# Nanobody design against a Fis family transcriptional regulator

Target, a Fis family transcriptional regulator from Gammaproteobacteria: MKKTDKKIENAIRIALTEVCDLALDEVPGFKWITHFVNYDAFPGSLIVVCVFATKSDLASALSTHHDDFLRTLITNKLSAANIQCKDSQQYVRFDSEETWEVQRYRLH

Starting nanobody, numbered sequentially along the chain: QVQLVESGGGLVQPRGSLRLSCAASGFSVSRYPMSWYRQAPGKEREMVSTIYKVGGMTNYSDSVKGRFTISRDNAKNTVYLHMNSLKPEDTAVYYCNAQNAKDTPWGQGTQVTVSS

Backbone model:
């Protein structure tokens, strides 16, 4: 991993920690957030996954449009860290601990 | 005692405007995300808009985006829904409630009727 990749990884972790703290307070059923990235194809390879406790919690959050809030919050926090991603509809994903499979998010 | 009182509804012509108010007592509207919901006859209550605690962030259902604006006045302990470009399909009883708050009872709501 290059020195610049390490700096970017640290910036992502800090930004997403801030997202997580706010989301735990604002969004019912939210549990944790993680990311996947291939730095040889950054920023286009970045995937951010918001994970809910249950499928029911996820369905409820989507029906009350908390996904729009989370996409905006993530984009804003990454942008403040100078990480510009093109399309939050594509790079922000939603899952639950009941459906979690890490292989779904492996990069090519 | 926690109470939410909705007001400002009425009969309005299509493309008209209304401002709904949600006065809270027994808790601060600044402590929780606050939402507007609506319920048409024979339908389930659906979320219309939320205002979050962080940075004045908001969301809207697709059916009202660009036409409705949610806001909050912490000094008056009141949440508003400013509705523009009203359509007959906006006809419903409108309610407010707090997200993540325990035991927040529903108010009686305020009727909005858009003539066809």
């Amino acid at each position: 991993m290059k020195k610049t990749d390490k700096k970017i990884e640290n910036a992502i972790r800090i930004a997403l920690t801030e997202v997580c703290d706010l989301a735990l307070d604002e969004v019912p059923g939210f549990k944790w957030i993680t990311h996947f990235v291939n730095y040889d194809a950054f920023p286009g390879s970045l995937i951010v996954v918001c994970v809910f406790a249950t499928k029911s919690d996820l369905a409820s959050a989507l029906s009350t449009h908390h996904d729009d809030f989370l996409r905006t919050l993530i984009t804003n926090k990454l942008s403040a860290a100078n990480i510009q991603c093109k399309d939050s509809q594509q790079y922000v994903r939603f899952d639950s601990e009941e459906t979690w499979e890490v292989q779904r998010y492996r990069l090519h | 005692q926690v109470q939410l009182v909705e007001s400002g509804g009425g009969l309005v012509q299509p493309r008209g405007s209304l401002r709904l108010s949600c006065a809270a007592s027994g808790f601060s509207v600044s402590r929780y995300p606050m939402s507007w919901y609506r319920q048409a006859p024979g339908k389930e209550r659906e979320m219309v808009s939320t205002i979050y605690k962080v940075g004045g962030m908001t969301n809207y259902s697709d059916s009202v985006k660009g036409r409705f604006t949610i806001s909050r006045d912490n000094a008056k302990n009141t949440v508003y829904l400013h509705m523009n470009s009203l359509k007959p399909e906006d006809t419903a009883v409108y309610y407010c409630n707090a997200q993540n708050a325990k035991d927040t009872p529903w108010g009686q709501g305020t009727q909005v009727t858009v003539s066809s």

All structures here are predicted, and every binding outcome is computed from them rather than measured.

## Mutant 1

The binder receives Tyr52→Asp and Lys53→Arg in CDR2, and Asn100→Lys in CDR3. Tyr52 rests against target Glu26, His66 and Phe69 and hydrogen-bonds to His66. Lys53 forms a salt bridge with target Asp25 and a backbone hydrogen bond to Glu26. Asn100 bonds to the backbone of target Asp25 and touches Pro28.

Predicted affinity is much lower, and no reliable pose emerges. Trading an aromatic ring for a negative charge near target Glu26 may be costly, although any of the replacements could contribute. The starting sequence remains the working design.

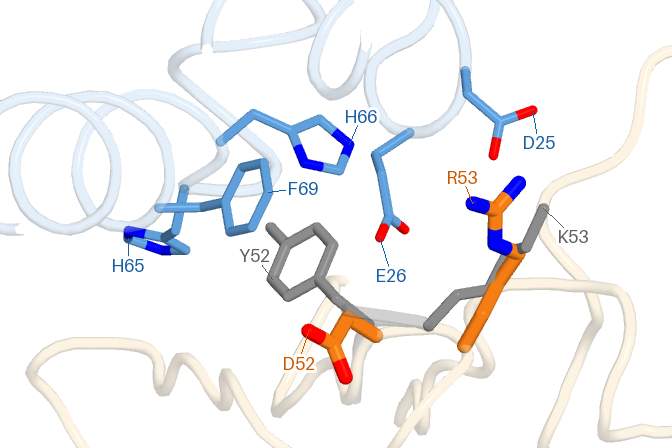
Tyr52→Asp and Lys53→Arg are laid onto the earlier pose near target Asp25, Glu26, His66 and Phe69, with old side chains gray, new ones orange and target residues blue. In every panel, a dashed line is a polar contact in that particular model; a bond that most other predictions lack is treated as absent in the text.

## Mutant 2

Gln99→Val alters a CDR3 residue that only grazes target Pro28 and His66.

Predicted affinity is higher. Val99 settles against Pro28 in a target loop, where a compact hydrocarbon side chain probably suits the proline ring better than a flexible amide does. Val99 joins the working design.

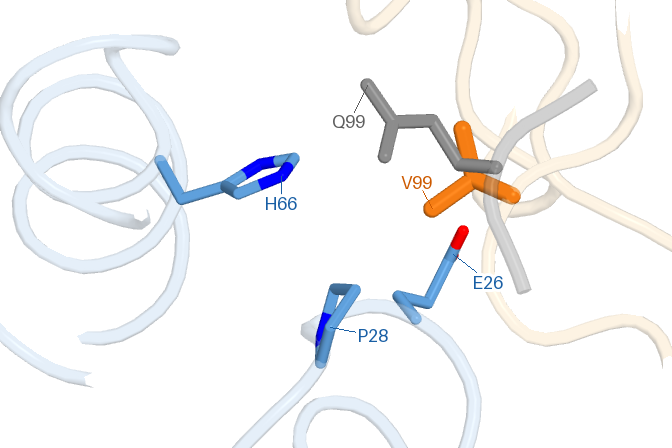
Gln99→Val is shown with target Glu26, Pro28 and His66.

## Mutant 3

This mutant combines Tyr52→Leu, Asn59→Phe and Asn100→Arg. Asn59, in CDR2, lies against target His65 and hydrogen-bonds to the backbone of Thr64 and His65. Tyr52 bonds to target His66, and Asn100 to the Asp25 backbone.

The result is far lower predicted affinity, with no trustworthy pose. Leucine and phenylalanine cannot reproduce the CDR2 side-chain hydrogen bonds, which is one possible cause. The replacements are dropped.

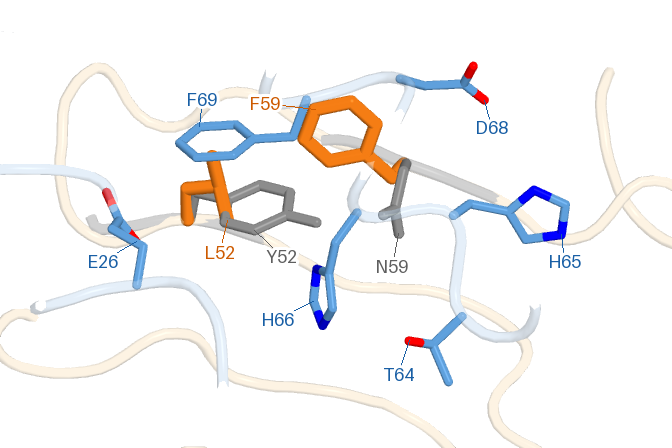
Asn59→Phe and Tyr52→Leu are overlaid on the earlier pose beside target Glu26, Thr64, His65, His66 and Phe69.

## Mutant 4

Asn59→Tyr and Asn100→Tyr replace the binder amides that bond to the target backbone at Thr64 and His65, and at Asp25, respectively.

Predicted affinity falls sharply, and the binder's placement is uncertain. A rigid ring may fit poorly so close to the target's main chain, but the two sites cannot be judged separately. Both asparagines stay.

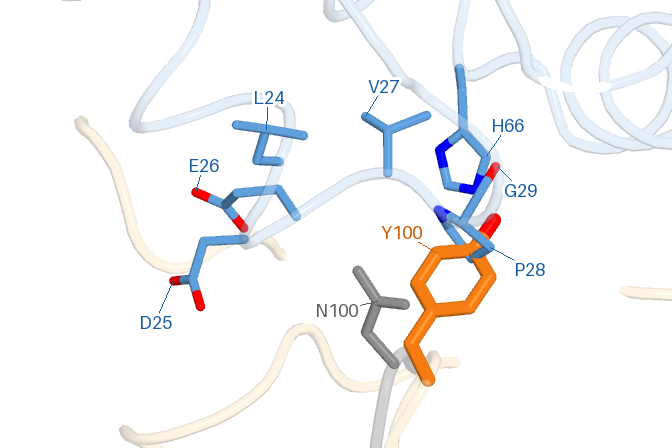
Asn100→Tyr is superimposed on the earlier pose along target Leu24 to Gly29.

## Mutant 5

The replacements are Tyr52→Leu, Val54→Thr and Asn100→Gln. Val54, in CDR2, touches target Leu22 and makes a backbone hydrogen bond to Glu26. Tyr52 meets target Glu26, His66 and Phe69, while Asn100 meets Asp25 and Pro28.

No dependable complex is found, and predicted affinity is much lower. Threonine adds polarity beside a hydrophobic target residue, and leucine removes the ring at 52; either might matter, as might the longer amide at 100. The working design is unchanged.

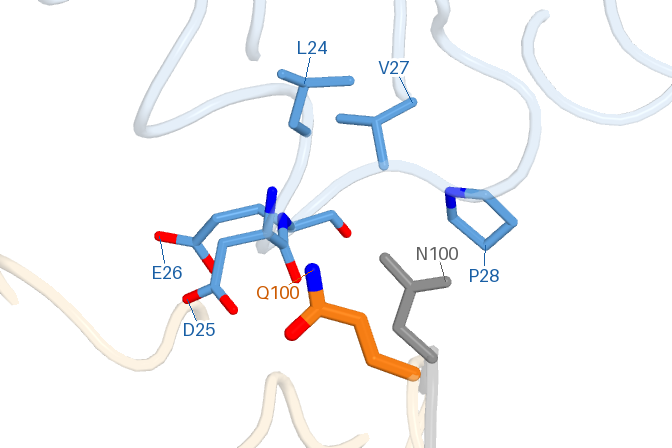
Asn100→Gln is placed on the earlier pose next to target Leu24 to Pro28.

## Mutant 6

Tyr52→His swaps the ring that bonds to target His66, and Val99→Ile enlarges the side chain against target Pro28.

Predicted affinity is far lower. His52 hydrogen-bonds to target Glu26 and still touches Phe69, but loses His66, while Ile99 keeps Pro28. Binder Asp62 and Asn100 gain bonds to target His65 and the Leu24 backbone, respectively. However, binder Met47 and Asn59 lose their packing with His65, and Met57 leaves Leu73. The new bonds apparently do not repay these losses, and neither replacement is kept.

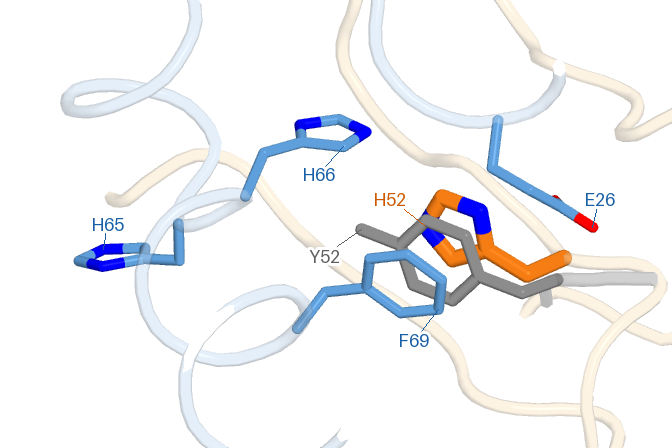
Tyr52→His is shown among target Glu26, His65, His66 and Phe69.

## Mutant 7

Asn59→Arg replaces the binder's short link to the backbone of target Thr64 and His65.

Here predicted affinity is much lower. Arg59 keeps the His65 backbone bond and reaches target His66 and Phe69, but loses Thr64. Binder Thr50 gains a bond to His66, and Met47 trades His65 for Pro28. Meanwhile, binder Lys53 and Val54 lose their packing with target Glu26 and Leu22, respectively. The long side chain seems to shift the binder into a poorer fit, so Asn59 stays.

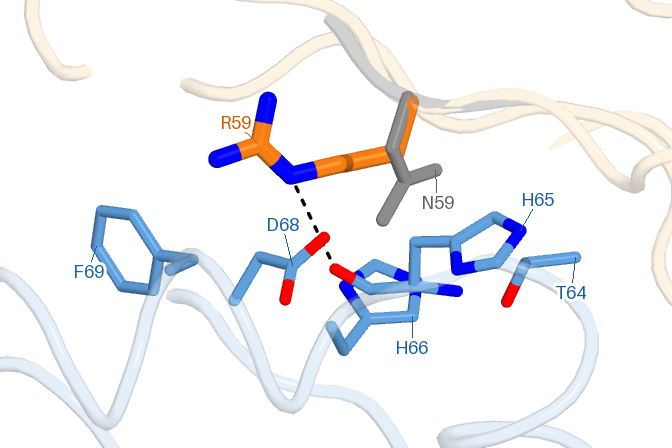
Asn59→Arg is shown near target Thr64, His65, His66 and Phe69, with the old binder laid onto the new pose.

## Mutant 8

Pro33→Glu changes a CDR1 residue that rests against target Glu26.

Predicted affinity drops steeply, leaving no credible pose. A new carboxylate beside the acidic Asp25 and Glu26 of the target is probably repelled. The working design retains Pro33.

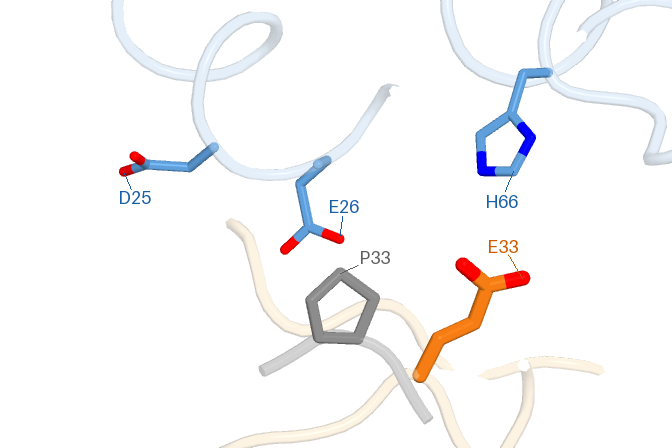
Pro33→Glu is shown with target Asp25, Glu26 and His66.

## Mutant 9

Pro33→Ser, Tyr52→Phe and Asn100→Glu come together. Pro33 and Tyr52 both touch target Glu26, with Tyr52 also bonding to His66, and Asn100 bonds to the Asp25 backbone.

This combination has much lower predicted affinity and no reliable placement. Phenylalanine lacks tyrosine's hydrogen-bonding hydroxyl, and Glu100 would bring negative charge to an acidic surface. Both are plausible causes, and the mutant is set aside.

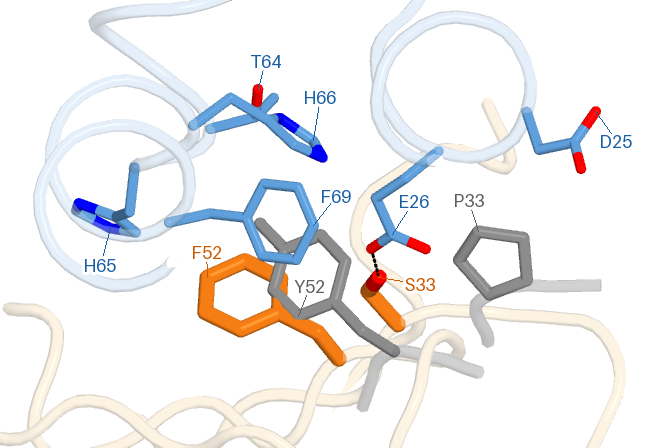
Tyr52→Phe and Pro33→Ser are shown near target Asp25, Glu26, His66 and Phe69.

## Mutant 10

The binder takes Pro33→Leu, Tyr52→Asn and Asn100→Asp. The old residues all border the target stretch from Asp25 to Pro28, and Tyr52 also reaches His66 and Phe69.

Predicted affinity is far lower, with the pose unresolved. Asn52 offers little surface in place of the ring, and aspartate cannot donate a hydrogen bond to a backbone carbonyl. Their separate effects are unknown, and nothing is carried forward.

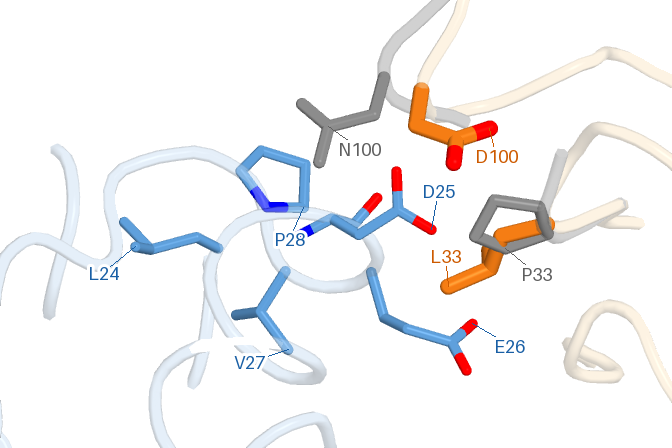
Asn100→Asp and Pro33→Leu are overlaid on the earlier pose beside target Leu24 to Pro28.

## Mutant 11

Lys53→Tyr, Val54→Asp and Asn59→Leu all fall in CDR2. Lys53 pairs with target Asp25, Val54 touches Leu22, and Asn59 bonds to the backbone of Thr64 and His65.

A large fall in predicted affinity follows, without a convincing pose. Each replacement removes a plausible chemical match: opposite charges at 53, hydrophobic contact at 54 and an amide facing backbone at 59. The working design stands.

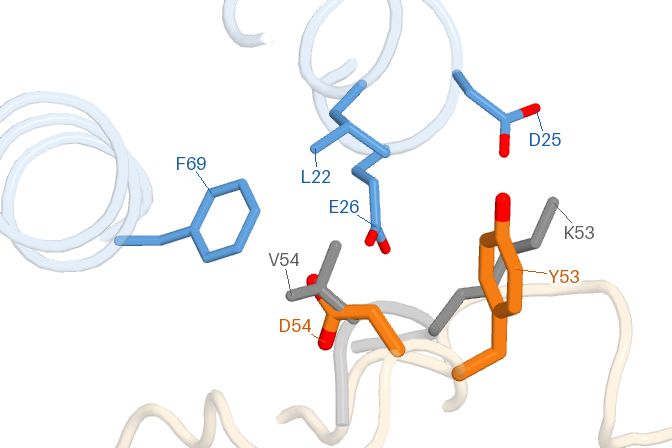
Lys53→Tyr and Val54→Asp are laid onto the earlier pose near target Leu22, Asp25, Glu26 and Phe69.

## Mutant 12

This mutant carries Pro33→Asn, Tyr52→Glu and Asn59→Arg. Pro33 and Tyr52 flank target Glu26, while Asn59 sits against target His65.

Predicted affinity is much lower, and the complex cannot be placed with confidence. Arg59 is already unfavorable alone, and Glu52 may add repulsion from target Glu26. All three are discarded.

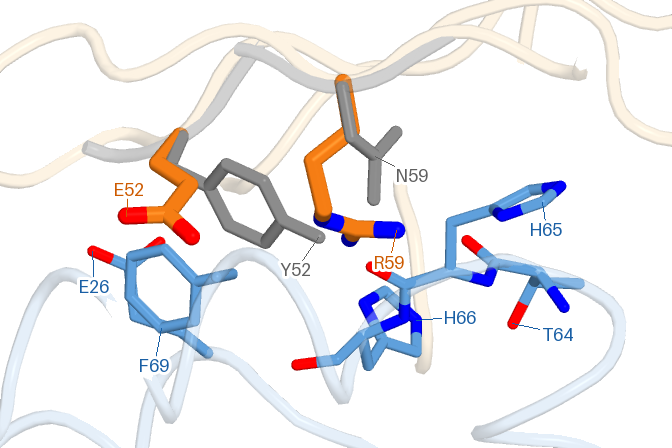
Asn59→Arg and Tyr52→Glu are superimposed on the earlier pose with target Glu26, Thr64, His65, His66 and Phe69.

## Mutant 13

The replacements are Pro33→Gly in CDR1, with Asn100→Met and Ala101→Lys in CDR3. Pro33 touches target Glu26, Asn100 bonds to the Asp25 backbone and touches Pro28, and Ala101 has no persistent target contact.

Predicted affinity is higher. Met100 gives up the hydrogen bond and lies along target Asp25, Glu26, Val27 and Pro28, where a helix runs into a loop. Gly33 only brushes Glu26, and Lys101 makes no lasting contact. Methionine's flexible, nonpolar chain may follow this surface well, but the gain belongs to the group. All three enter the working design.

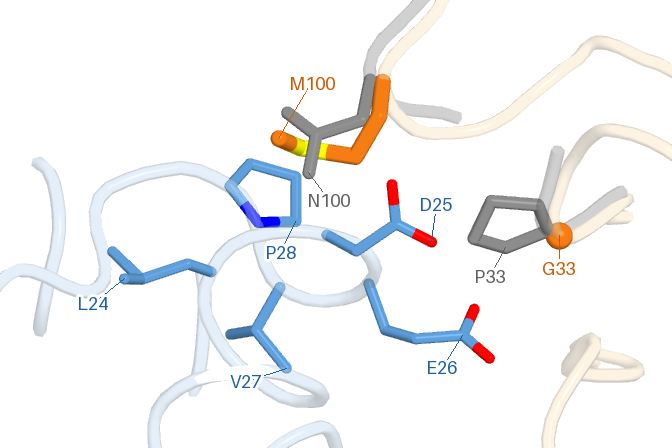
Asn100→Met and Pro33→Gly are shown along target Leu24 to Pro28.

## Mutant 14

Ser28→Thr adds a methyl group to a binder CDR1 residue with no regular target contact.

Predicted affinity is essentially unchanged. Thr28 also stays clear of the target, which likely explains the indifference. The working design keeps Ser28.

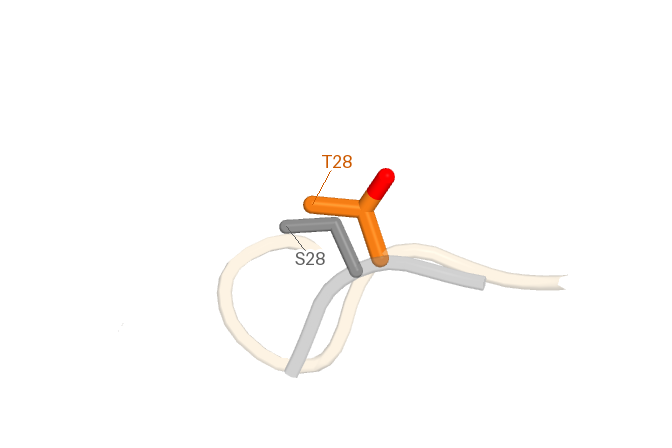
Ser28→Thr is shown with no target residue close enough to draw.

## Mutant 15

Val99→Gln and Met100→Asn restore two starting residues while retaining Gly33 and Lys101. Val99 touches target Pro28, and Met100 spans Asp25 to Pro28.

The mutant's predicted affinity is far lower. Gln99 only skims target Glu26, Pro28 and His66. Asn100 bonds to the backbone of Leu24 and Asp25 and touches Pro28, but lacks methionine's broader coverage. Nonpolar packing by this pair appears to be worth more than those hydrogen bonds, so Val99 and Met100 stay.

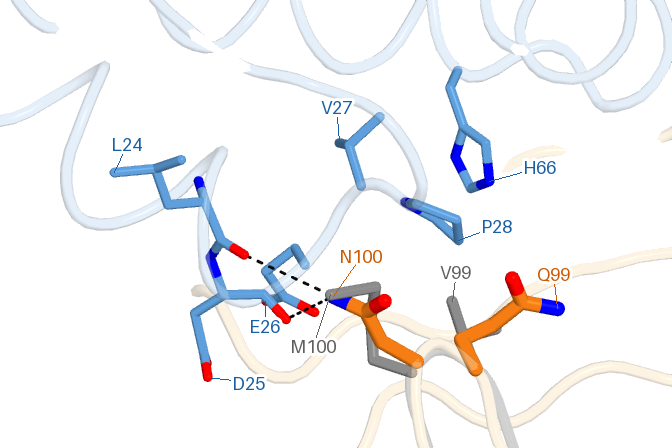
Met100→Asn and Val99→Gln are shown with target Leu24 to Pro28 and His66.

## Mutant 16

Gly55→Asp and Gly56→Asn add side chains at two CDR2 positions that make no sustained contact with the target.

Predicted affinity is higher. Neither new residue touches the target consistently, so contacts do not explain the gain. Aspartate and asparagine often suit tight turns and might steady this loop. Both are kept.

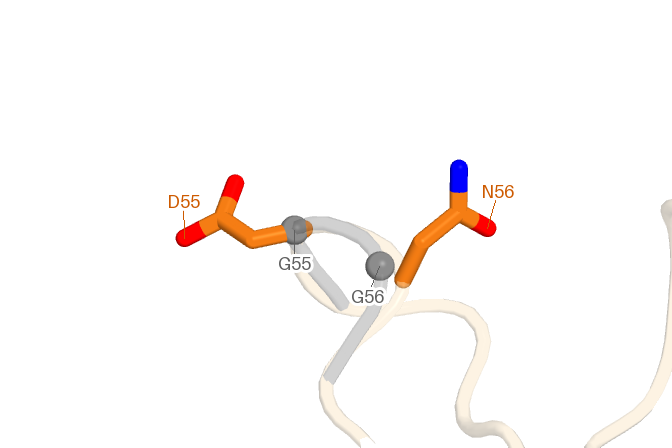
Gly55→Asp and Gly56→Asn are shown with no target residue near enough to draw.

## The final design

The best design overall carries Pro33→Gly, Gly55→Asp, Gly56→Asn, Gln99→Val, Asn100→Met and Ala101→Lys. Its predicted affinity is far higher than the starting nanobody's, and its interface is modelled with confidence.

Final sequence: QVQLVESGGGLVQPRGSLRLSCAASGFSVSRYGMSWYRQAPGKEREMVSTIYKVDNMTNYSDSVKGRFTISRDNAKNTVYLHMNSLKPEDTAVYYCNAVMKKDTPWGQGTQVTVSS

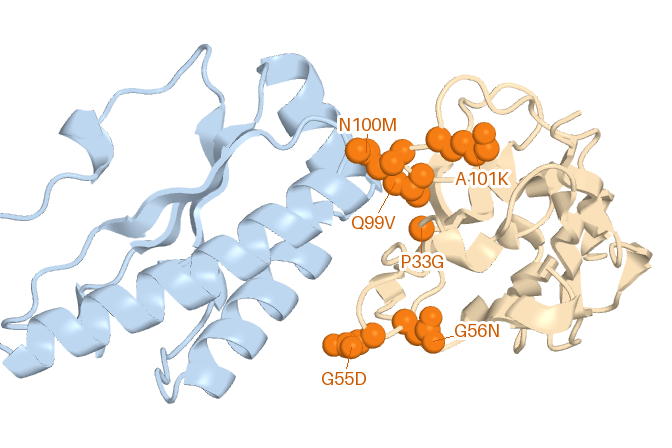
The whole final complex has the target in pale blue and the binder in pale orange, with side chains that differ from the start as orange spheres.

## What this target wants

The predictions favor a CDR2 that bridges the target's two helical patches. Binder Tyr52 supplies an aromatic ring against target Glu26, His66 and Phe69, with a hydrogen bond to His66. Every mutant that replaces it has much lower predicted affinity, although none changes it alone. Binder Lys53 offers positive charge to target Asp25, and a short amide at 59 meets the His65 backbone.

Nonpolar side chains complete the modelled interface. Binder Val54 meets target Leu22 and Phe69, Met57 meets Phe69 and Thr72, and framework Met47 meets Thr64 and His65. In CDR3, the predictions favor compact valine at 99 against target Pro28, and flexible methionine at 100 along Asp25 to Pro28.

The clearest things to avoid are glutamate at binder position 33, arginine at 59, and a joint return to amides at 99 and 100. Other acidic residues directly facing target Asp25 and Glu26 are suspect, though they appear only in combinations. Extra hydrogen bonds that come at the expense of packing do not raise predicted affinity here.